The target is phytanoyl-CoA dioxygenase from Bruchini, possibly a single domain of the protein.

Target sequence: MLINKPPDSDPDFSLHPLHQDLQYFPFRPANRIAASWTAMERVDQSNGCLYVVPGSHLDGILYKHEIFLLKTSKHTLYDGVQGKEHLEKVHVVMEKGDTVFFHPLLLHGSGPNSTKGFRKAISCHYADTNCYFIDVRGTDQEDLMKRIEELSVKLSAPLHYVDIWKAKSRLVRGPPGNFQKLDSHL

Starting binder, a 65-residue minibinder: EELSFEEALRIAEKAADDFIKMTGADPDEPNFVVFINVFDDDDEFDFPEQPLLDALEEMKEEEES

Computed backbone of the complex, before any changes:
């Protein structure tokens, strides 16, 4: 995913709070999913570098996320984990072209961009073609599913949550798997 | 200049190759899909219209055939 962090006249408003990427995914197992984040310029604490909680993926727990509504004139909604603010965080300072890989359960976020320029990075997620879909209704992921399905309706492309992720996927290697199986009811 | 989606996809594929090698994954297992999004300046979750429109069009074509 390409992530451009804008300059921020109020440093509290470009913060991406502590979260786990697996919150967004209706597919498992988590150990067959990975993220990459590539810096397109030097990133450090001044321009919103990543911070991580080392080893936080090892307990295998997807924590409950809550919606944040930022106070900017542009609405920005982040899902974030509450009650983990005191965990030791490590900032990931990177040079242009550096790439970090992380687990979908890793607790991480990004700080504010205090510079005048945009911070640019490329973010990608990868999943084994045989990852299986789950039904997130009745789970802590349900509210995010509903928001995303509502957005698809607003964009005149109404799709179920699982089908949105199938549509976003690009097969890069190997034979077709579960992401390429379309619903026969469509 | 800005990256095209195709250039971003090539970067993602190369990164995936490097990751598979670094983790010691079985050479016969590297079967994966990738998700690449481009954020506009202020968006926290990328919900790009084009992949959804392409998926809707693909589903209509399958239904018609």
């Amino acid at each position: 995913m390409l992530i451009n962090k804008p300059p921020d006249s109020d440093p509290d408003f470009s913060l991406h709070p502590l979260h786990q990427d697996l919150q967004y995914f209706p597919f498992r197992p988590a150990n067959r999913i990975a993220a990459s984040w590539t810096a397109m310029e030097r990133v450090d604490q001044s321009n919103g570098c990543l911070y991580v909680v080392p080893g936080s993926h090892l307990d295998g727990i997807l924590y409950k996320h809550e919606i944040f509504l930022l106070k900017t004139s542009k609405h920005t909604l982040y899902d974030g984990v509450q009650g983990k603010e005191h965990l030791e965080k490590v900032h990931v300072v990177m040079e242009k072209g550096d790439t970090v890989f992380f687990h979908p359960l890793l607790l991480h976020g990004s700080g504010p961009n205090s510079t005048k320029g945009f911070r640019k990075a490329i973010s990608c997620h990868y999943a084994d073609t045989n990852c299986y879909f789950i039904d997130v209704r009745g789970t802590d992921q349900e509210d995010l599913m509903k928001r995303i399905e509502e957005l698809s309706v607003k964009l005149s492309a109404p799709l179920h949550y699982v089908d949105i992720w199938k549509a976003k996927s690009r097969l890069v290697r190997g034979p077709p798997g579960n992401f390429q199986k379309l619903d026969s009811h469509l | 200049e800005e990256l095209s989606f195709e250039e971003a996809l090539r970067i993602a594929e190369k990164a995936a190759d490097d990751f598979i090698k670094m983790t010691g994954a079985d050479p016969d297992e590297p079967n994966f899909v990738v998700f690449i999004n481009v954020f506009d300046d202020d968006d926290e979750f990328d919900f790009p219209e084009q992949p959804l429109l392409d998926a809707l069009e693909e589903m209509k074509e399958e239904e018609e055939s």

All structures and binding effects here are computed rather than measured, so they may be mistaken.

## Candidate 1: L9Q

L9Q is predicted to leave binding essentially unchanged. It replaces a hydrophobic side chain in the binder's first helix with a polar amide. Neither the starting binder nor this candidate settles into a reliable position on the target, so there are no contacts to compare. The starting binder remains the parent sequence.

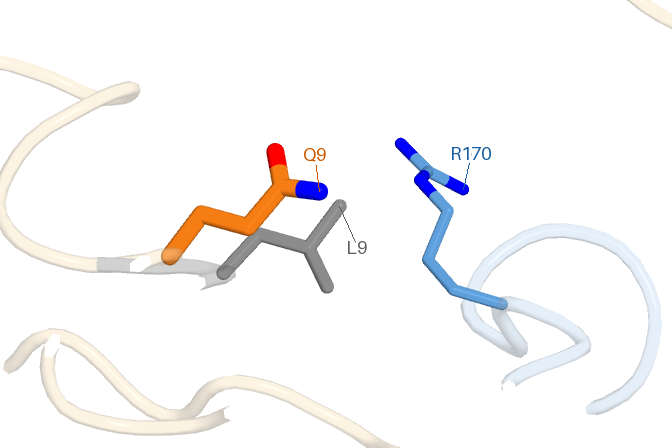
L9Q near target Arg170, with the old side chain in gray, the new one in orange and target residues in blue. These views use one predicted model apiece and draw its polar contacts as dashes; the text follows the consensus of the predictions, so the two can differ.

## Candidate 2: F39I

F39I brings no predicted gain or loss. Isoleucine is smaller than phenylalanine and is β-branched, which generally suits a strand like the one holding this position. The binder's placement is still uncertain, however, and the substitution is not kept.

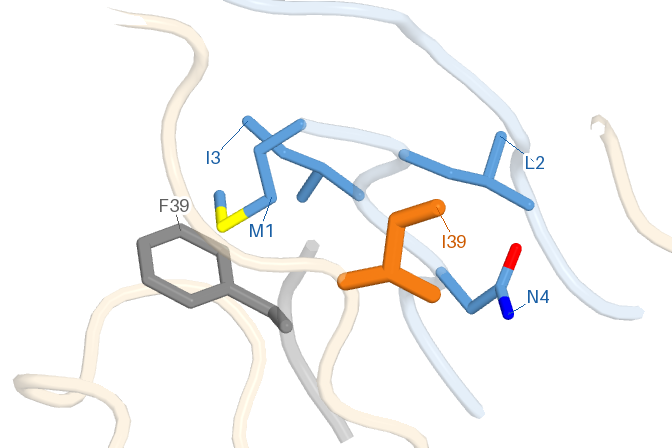
F39I with target Met1, Leu2, Ile3 and Asn4.

## Candidate 3: F47D

With F47D, predicted binding again stays about level. Trading an aromatic ring for a carboxylate in the binder's second helix is a big chemical change, but without a credible complex it says little about what this position needs. The parent sequence stands.

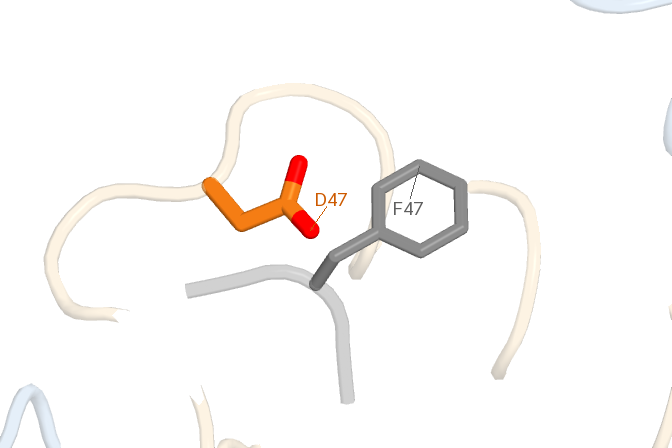
F47D, with the old binder laid onto the new pose and no target residue close enough to draw.

## Candidate 4: N31R/N37S/F47P

N31R/N37S/F47P makes no appreciable difference to predicted binding. It adds a positive charge to a binder loop, shortens a polar side chain in the strand and puts proline in the second helix. The model still cannot place the binder with confidence, and none of the three is retained.

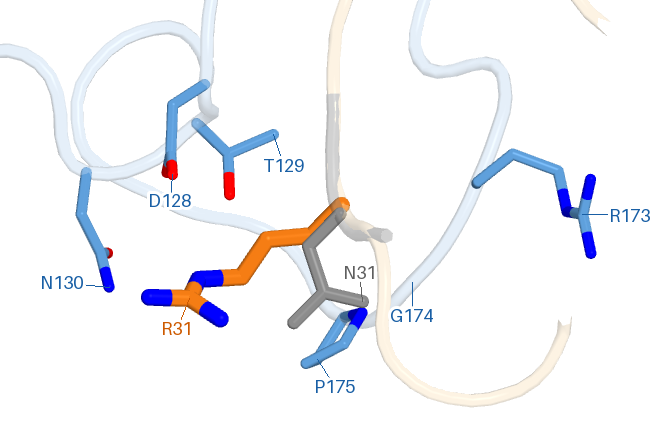
N31R with target Asp128, Thr129, Asn130, Arg173, Gly174 and Pro175.

## Candidate 5: F19M/F32Y/D42N

The predicted effect of F19M/F32Y/D42N is neutral. The binder gets a flexible hydrophobic side chain in its first helix, a hydroxyl on a strand aromatic and one less negative charge in a loop. No dependable binding mode emerges, so the parent sequence is unchanged.

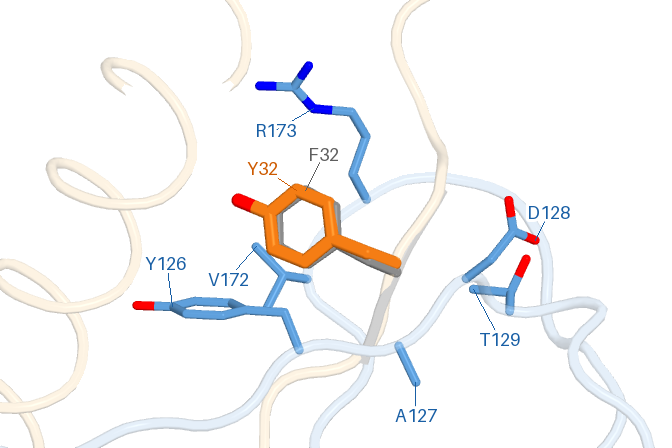
F32Y with target Tyr126, Ala127, Asp128, Thr129, Val172 and Arg173.

## Candidate 6: N31R/F39I/P51I

N31R/F39I/P51I is predicted to strengthen binding, and the binder now adopts a well-defined position. Its loop residue Arg31 forms a salt bridge with target Asp128 and lies against that residue and Asn130. In the second helix, Ile51 nestles among target Tyr24, Ile148, Trp165 and Lys168. Binder Ile39 makes no consistent contact.

Isoleucine suits that largely hydrophobic patch, and removing proline may also steady the helix. Still, P51I is never tested alone. F39I has no effect by itself and N31R has none in candidate 4, so the gain could come from Ile51 or from the combination. All three enter the parent sequence.

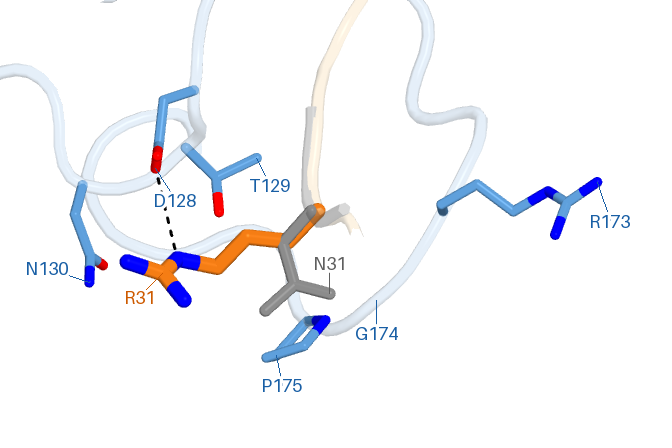
N31R beside target Asp128, Thr129, Asn130, Arg173, Gly174 and Pro175.

## Candidate 7: A15M/P30W/E49V

A15M/P30W/E49V gives a predicted loss, and the defined binding mode disappears. In the parent sequence, binder Ala15 rests on target Phe101, Pro30 grazes Arg173 and Gly174, and Glu49 lies against Leu151.

Methionine and tryptophan may be too bulky for their sites, while valine removes a charge and is a poorer helix former than glutamate. Any of these could be responsible. The candidate is dropped.

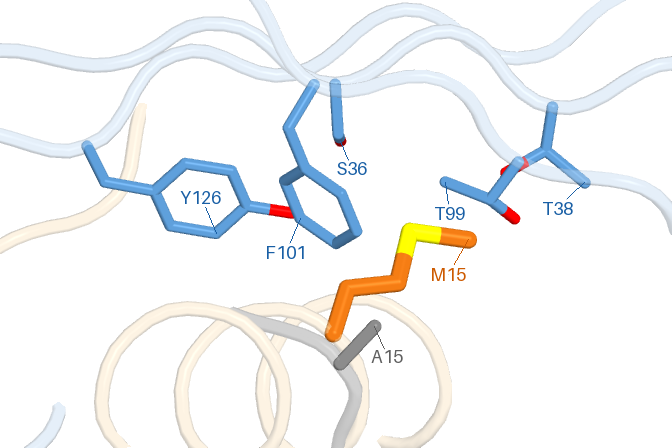
A15M with target Ser36, Thr38, Thr99, Phe101 and Tyr126.

## Candidate 8: F47M

F47M is predicted neither to strengthen nor to weaken binding. Binder Phe47 only brushes target Leu77, whereas Met47 settles against Thr76. Elsewhere, binder Ile11 picks up target Thr38 and Asp18 picks up Phe101.

These additions bring no net benefit, which suggests that position 47 tolerates either hydrophobic side chain. The parent sequence keeps phenylalanine.

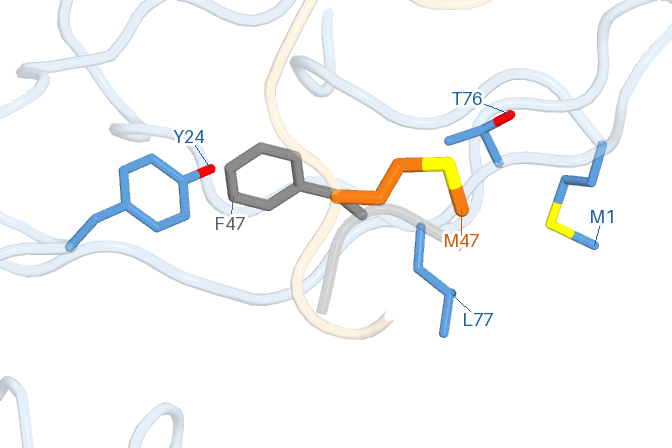
F47M with target Met1, Tyr24, Thr76 and Leu77.

## Candidate 9: E1F/I51W/L53Q

E1F/I51W/L53Q is predicted to weaken binding, leaving the binder without a reliable placement. Beforehand, binder Glu1 has a backbone hydrogen bond to target Lys96, Leu53 just reaches Leu155, and Ile51 sits among Tyr24, Ile148, Trp165 and Lys168.

Since Ile51 is the most engaged of the three, crowding by the much larger tryptophan is a plausible cause. The other two substitutions cannot be excluded, and all three are discarded.

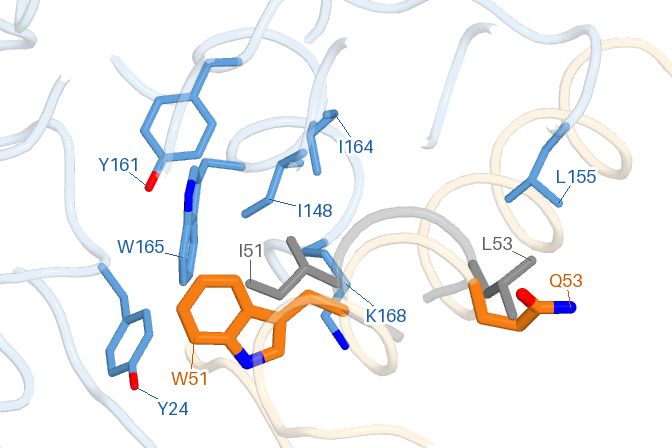
I51W and L53Q with target Tyr24, Ile148, Leu155, Tyr161, Ile164, Trp165 and Lys168.

## Candidate 10: P30A/N37R/D46S

P30A/N37R/D46S yields a predicted gain. In the binder's strand, Arg37 keeps the backbone pairing with target Ser123, gives up asparagine's additional hydrogen bond to that backbone and reaches Met1. Ala30, like the proline before it, only skims target Arg173 and Gly174. Ser46 stays in light contact with target Leu77 and also brushes Met1.

Other contacts shift both ways. Binder Ile11, Glu44 and Phe47 gain target Thr38, Lys74 and Phe25, respectively. Binder Pro48 loses Arg147, Ile51 loses Ile148, and Asp54 loses its salt bridge to Lys168.

This exchange does not clearly explain the result. Making a very acidic binder less negative might help, but no single substitution can be credited. The candidate becomes the parent sequence.

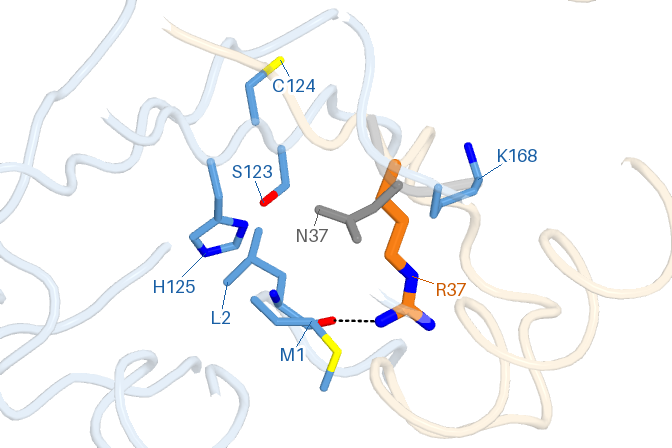
N37R with target Met1, Leu2, Ser123, Cys124, His125 and Lys168.

## Candidate 11: F35Y

Predicted binding holds steady with F35Y. Binder Phe35 pairs its backbone with target His125, while its ring sits among Phe27, His125, Trp165, Lys168 and Ser169. Tyr35 preserves all of this and adds a hydrogen bond to the backbone of Trp165.

The new bond may merely repay the cost of stripping water from the hydroxyl. Phe35 stays in the parent sequence.

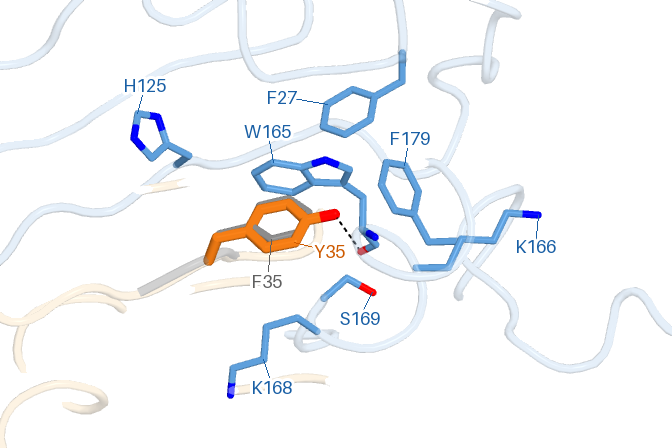
F35Y among target Phe27, His125, Trp165, Lys166, Lys168, Ser169 and Phe179.

## Candidate 12: F35L

F35L produces a predicted loss. Binder Leu35 retains the backbone pairing with target His125 and still contacts His125, Trp165, Lys168 and Ser169, but it no longer reaches Phe27.

Taken with the tyrosine result, this suggests that the pocket needs the reach and flat surface of an aromatic ring, beyond simple hydrophobicity. Leucine is not carried forward.

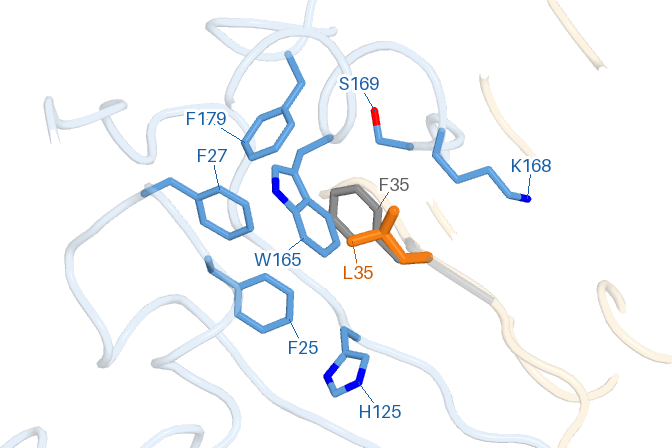
F35L among target Phe25, Phe27, His125, Trp165, Lys168, Ser169 and Phe179.

## Candidate 13: E58Q

E58Q is predicted to strengthen binding. Glu58, in the binder's second helix, makes only glancing contact with target Ala167, Lys168 and Arg170. Gln58 hydrogen-bonds to the backbone of Ala167, Lys168 and Ser169, and lies against Lys168 and Arg170.

Glutamate might seem the natural partner for these basic residues, but its carboxylate cannot donate hydrogen bonds to backbone carbonyls. Glutamine's amide can, which probably contributes to the gain. The interface also readjusts: binder Ile39 meets target Trp37 and Ile51 packs against Tyr24 and Ile148, while Glu44 leaves Lys74 and Phe47 leaves Phe25 and His125. Gln58 joins the parent sequence.

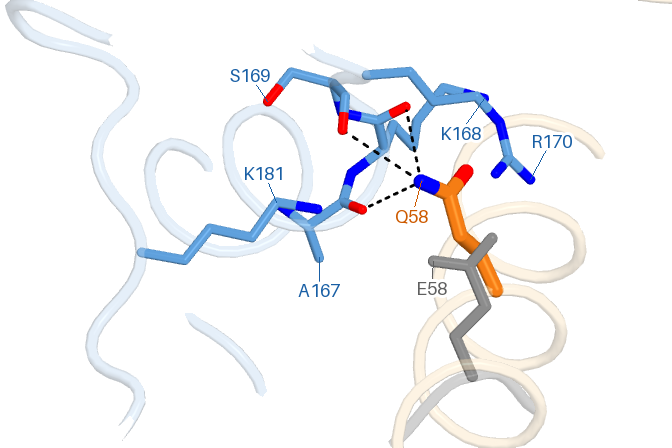
E58Q with target Ala167, Lys168, Ser169, Arg170 and Lys181.

## Candidate 14: F32L/V34A/Q58S

For F32L/V34A/Q58S, predicted binding is about the same as for the parent sequence. In the binder's strand, Leu32 loses packing against target Val172 but keeps Tyr126 and Arg173. Binder Ala34 loses Cys124 but keeps Tyr126 and Val172. Both preserve their backbone hydrogen bonds. Ser58 has no lasting target contact, so glutamine's hydrogen bonds are gone.

Elsewhere, binder Glu13 gains a salt bridge and a backbone hydrogen bond with target Arg173, and Asp18 meets Phe101. Binder Asp41 loses its hydrogen bonds to Asn113 and Arg119, and Ile51 loses Ile148.

The new contacts may offset the losses, or shedding Glu58's charge may matter in itself, since serine is also neutral. The contacts cannot settle this, and the substitutions are not kept.

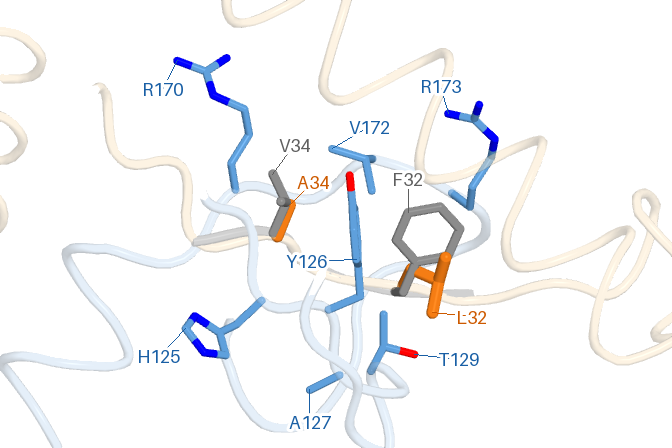
F32L and V34A with target His125, Tyr126, Ala127, Thr129, Arg170, Val172 and Arg173.

## Candidate 15: F19L

F19L brings a predicted gain. Phe19, in the binder's first helix, contacts target Ala34 and Phe101. Leu19 keeps both and adds Tyr126. Binder Glu13 also forms a salt bridge with target Arg173, Asp18 meets Phe101, and Ala30 moves closer against Arg173.

The smaller leucine probably lets the helix seat more snugly on the target's sheet. Methionine at this position appears only in candidate 5, which lacks a defined complex and offers no fair comparison. Leu19 is kept.

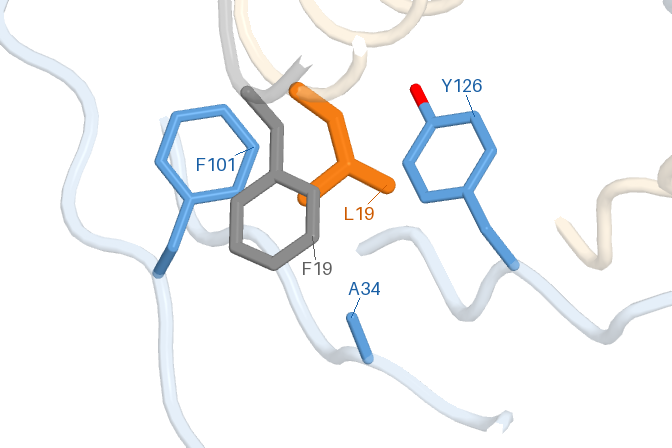
F19L with target Ala34, Phe101 and Tyr126.

## The resulting binder

Candidate 15 is the best design overall, carrying F19L/P30A/N31R/N37R/F39I/D46S/P51I/E58Q. It is predicted to bind far more strongly than the starting binder, with a confidently modelled interface.

Final sequence: EELSFEEALRIAEKAADDLIKMTGADPDEARFVVFIRVIDDDDEFSFPEQILLDALEQMKEEEES

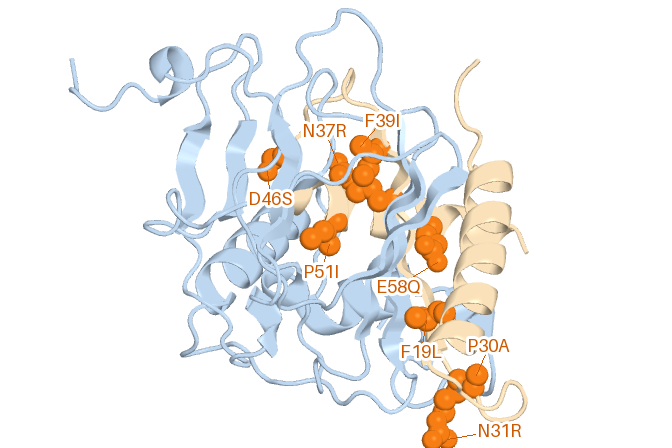
The whole final complex, with the target in pale blue, the binder in pale orange and the side chains that differ from the start as orange spheres.

## What this target wants

The predictions favor a binder strand, spanning roughly positions 32 to 39, that pairs with the target's backbone at Ala121, Ser123, His125 and Ala127, and at Arg170, Val172 and Arg173. Position 35 has the clearest side-chain preference: phenylalanine or tyrosine, reaching target Phe27. Positions 32 and 34 appear more forgiving. In the loop just before the strand, Arg31 complements target Asp128.

On the first helix, the models prefer leucine to phenylalanine at 19, against target Ala34, Phe101 and Tyr126, while binder Glu13 and Asp17 pair with Arg173. On the second, they favor glutamine over glutamate at 58, facing the target backbone from Ala167 to Ser169. The best design also has a medium-sized hydrophobic residue, Ile51, in the patch around target Tyr24, Ile148 and Trp165.

Avoid leucine at 35, and be wary of proline at 51 and bulky replacements at 15, 30 and 51, although that evidence comes only from combined substitutions. Extra contacts, as with Met47 or Tyr35, do not by themselves improve predicted binding.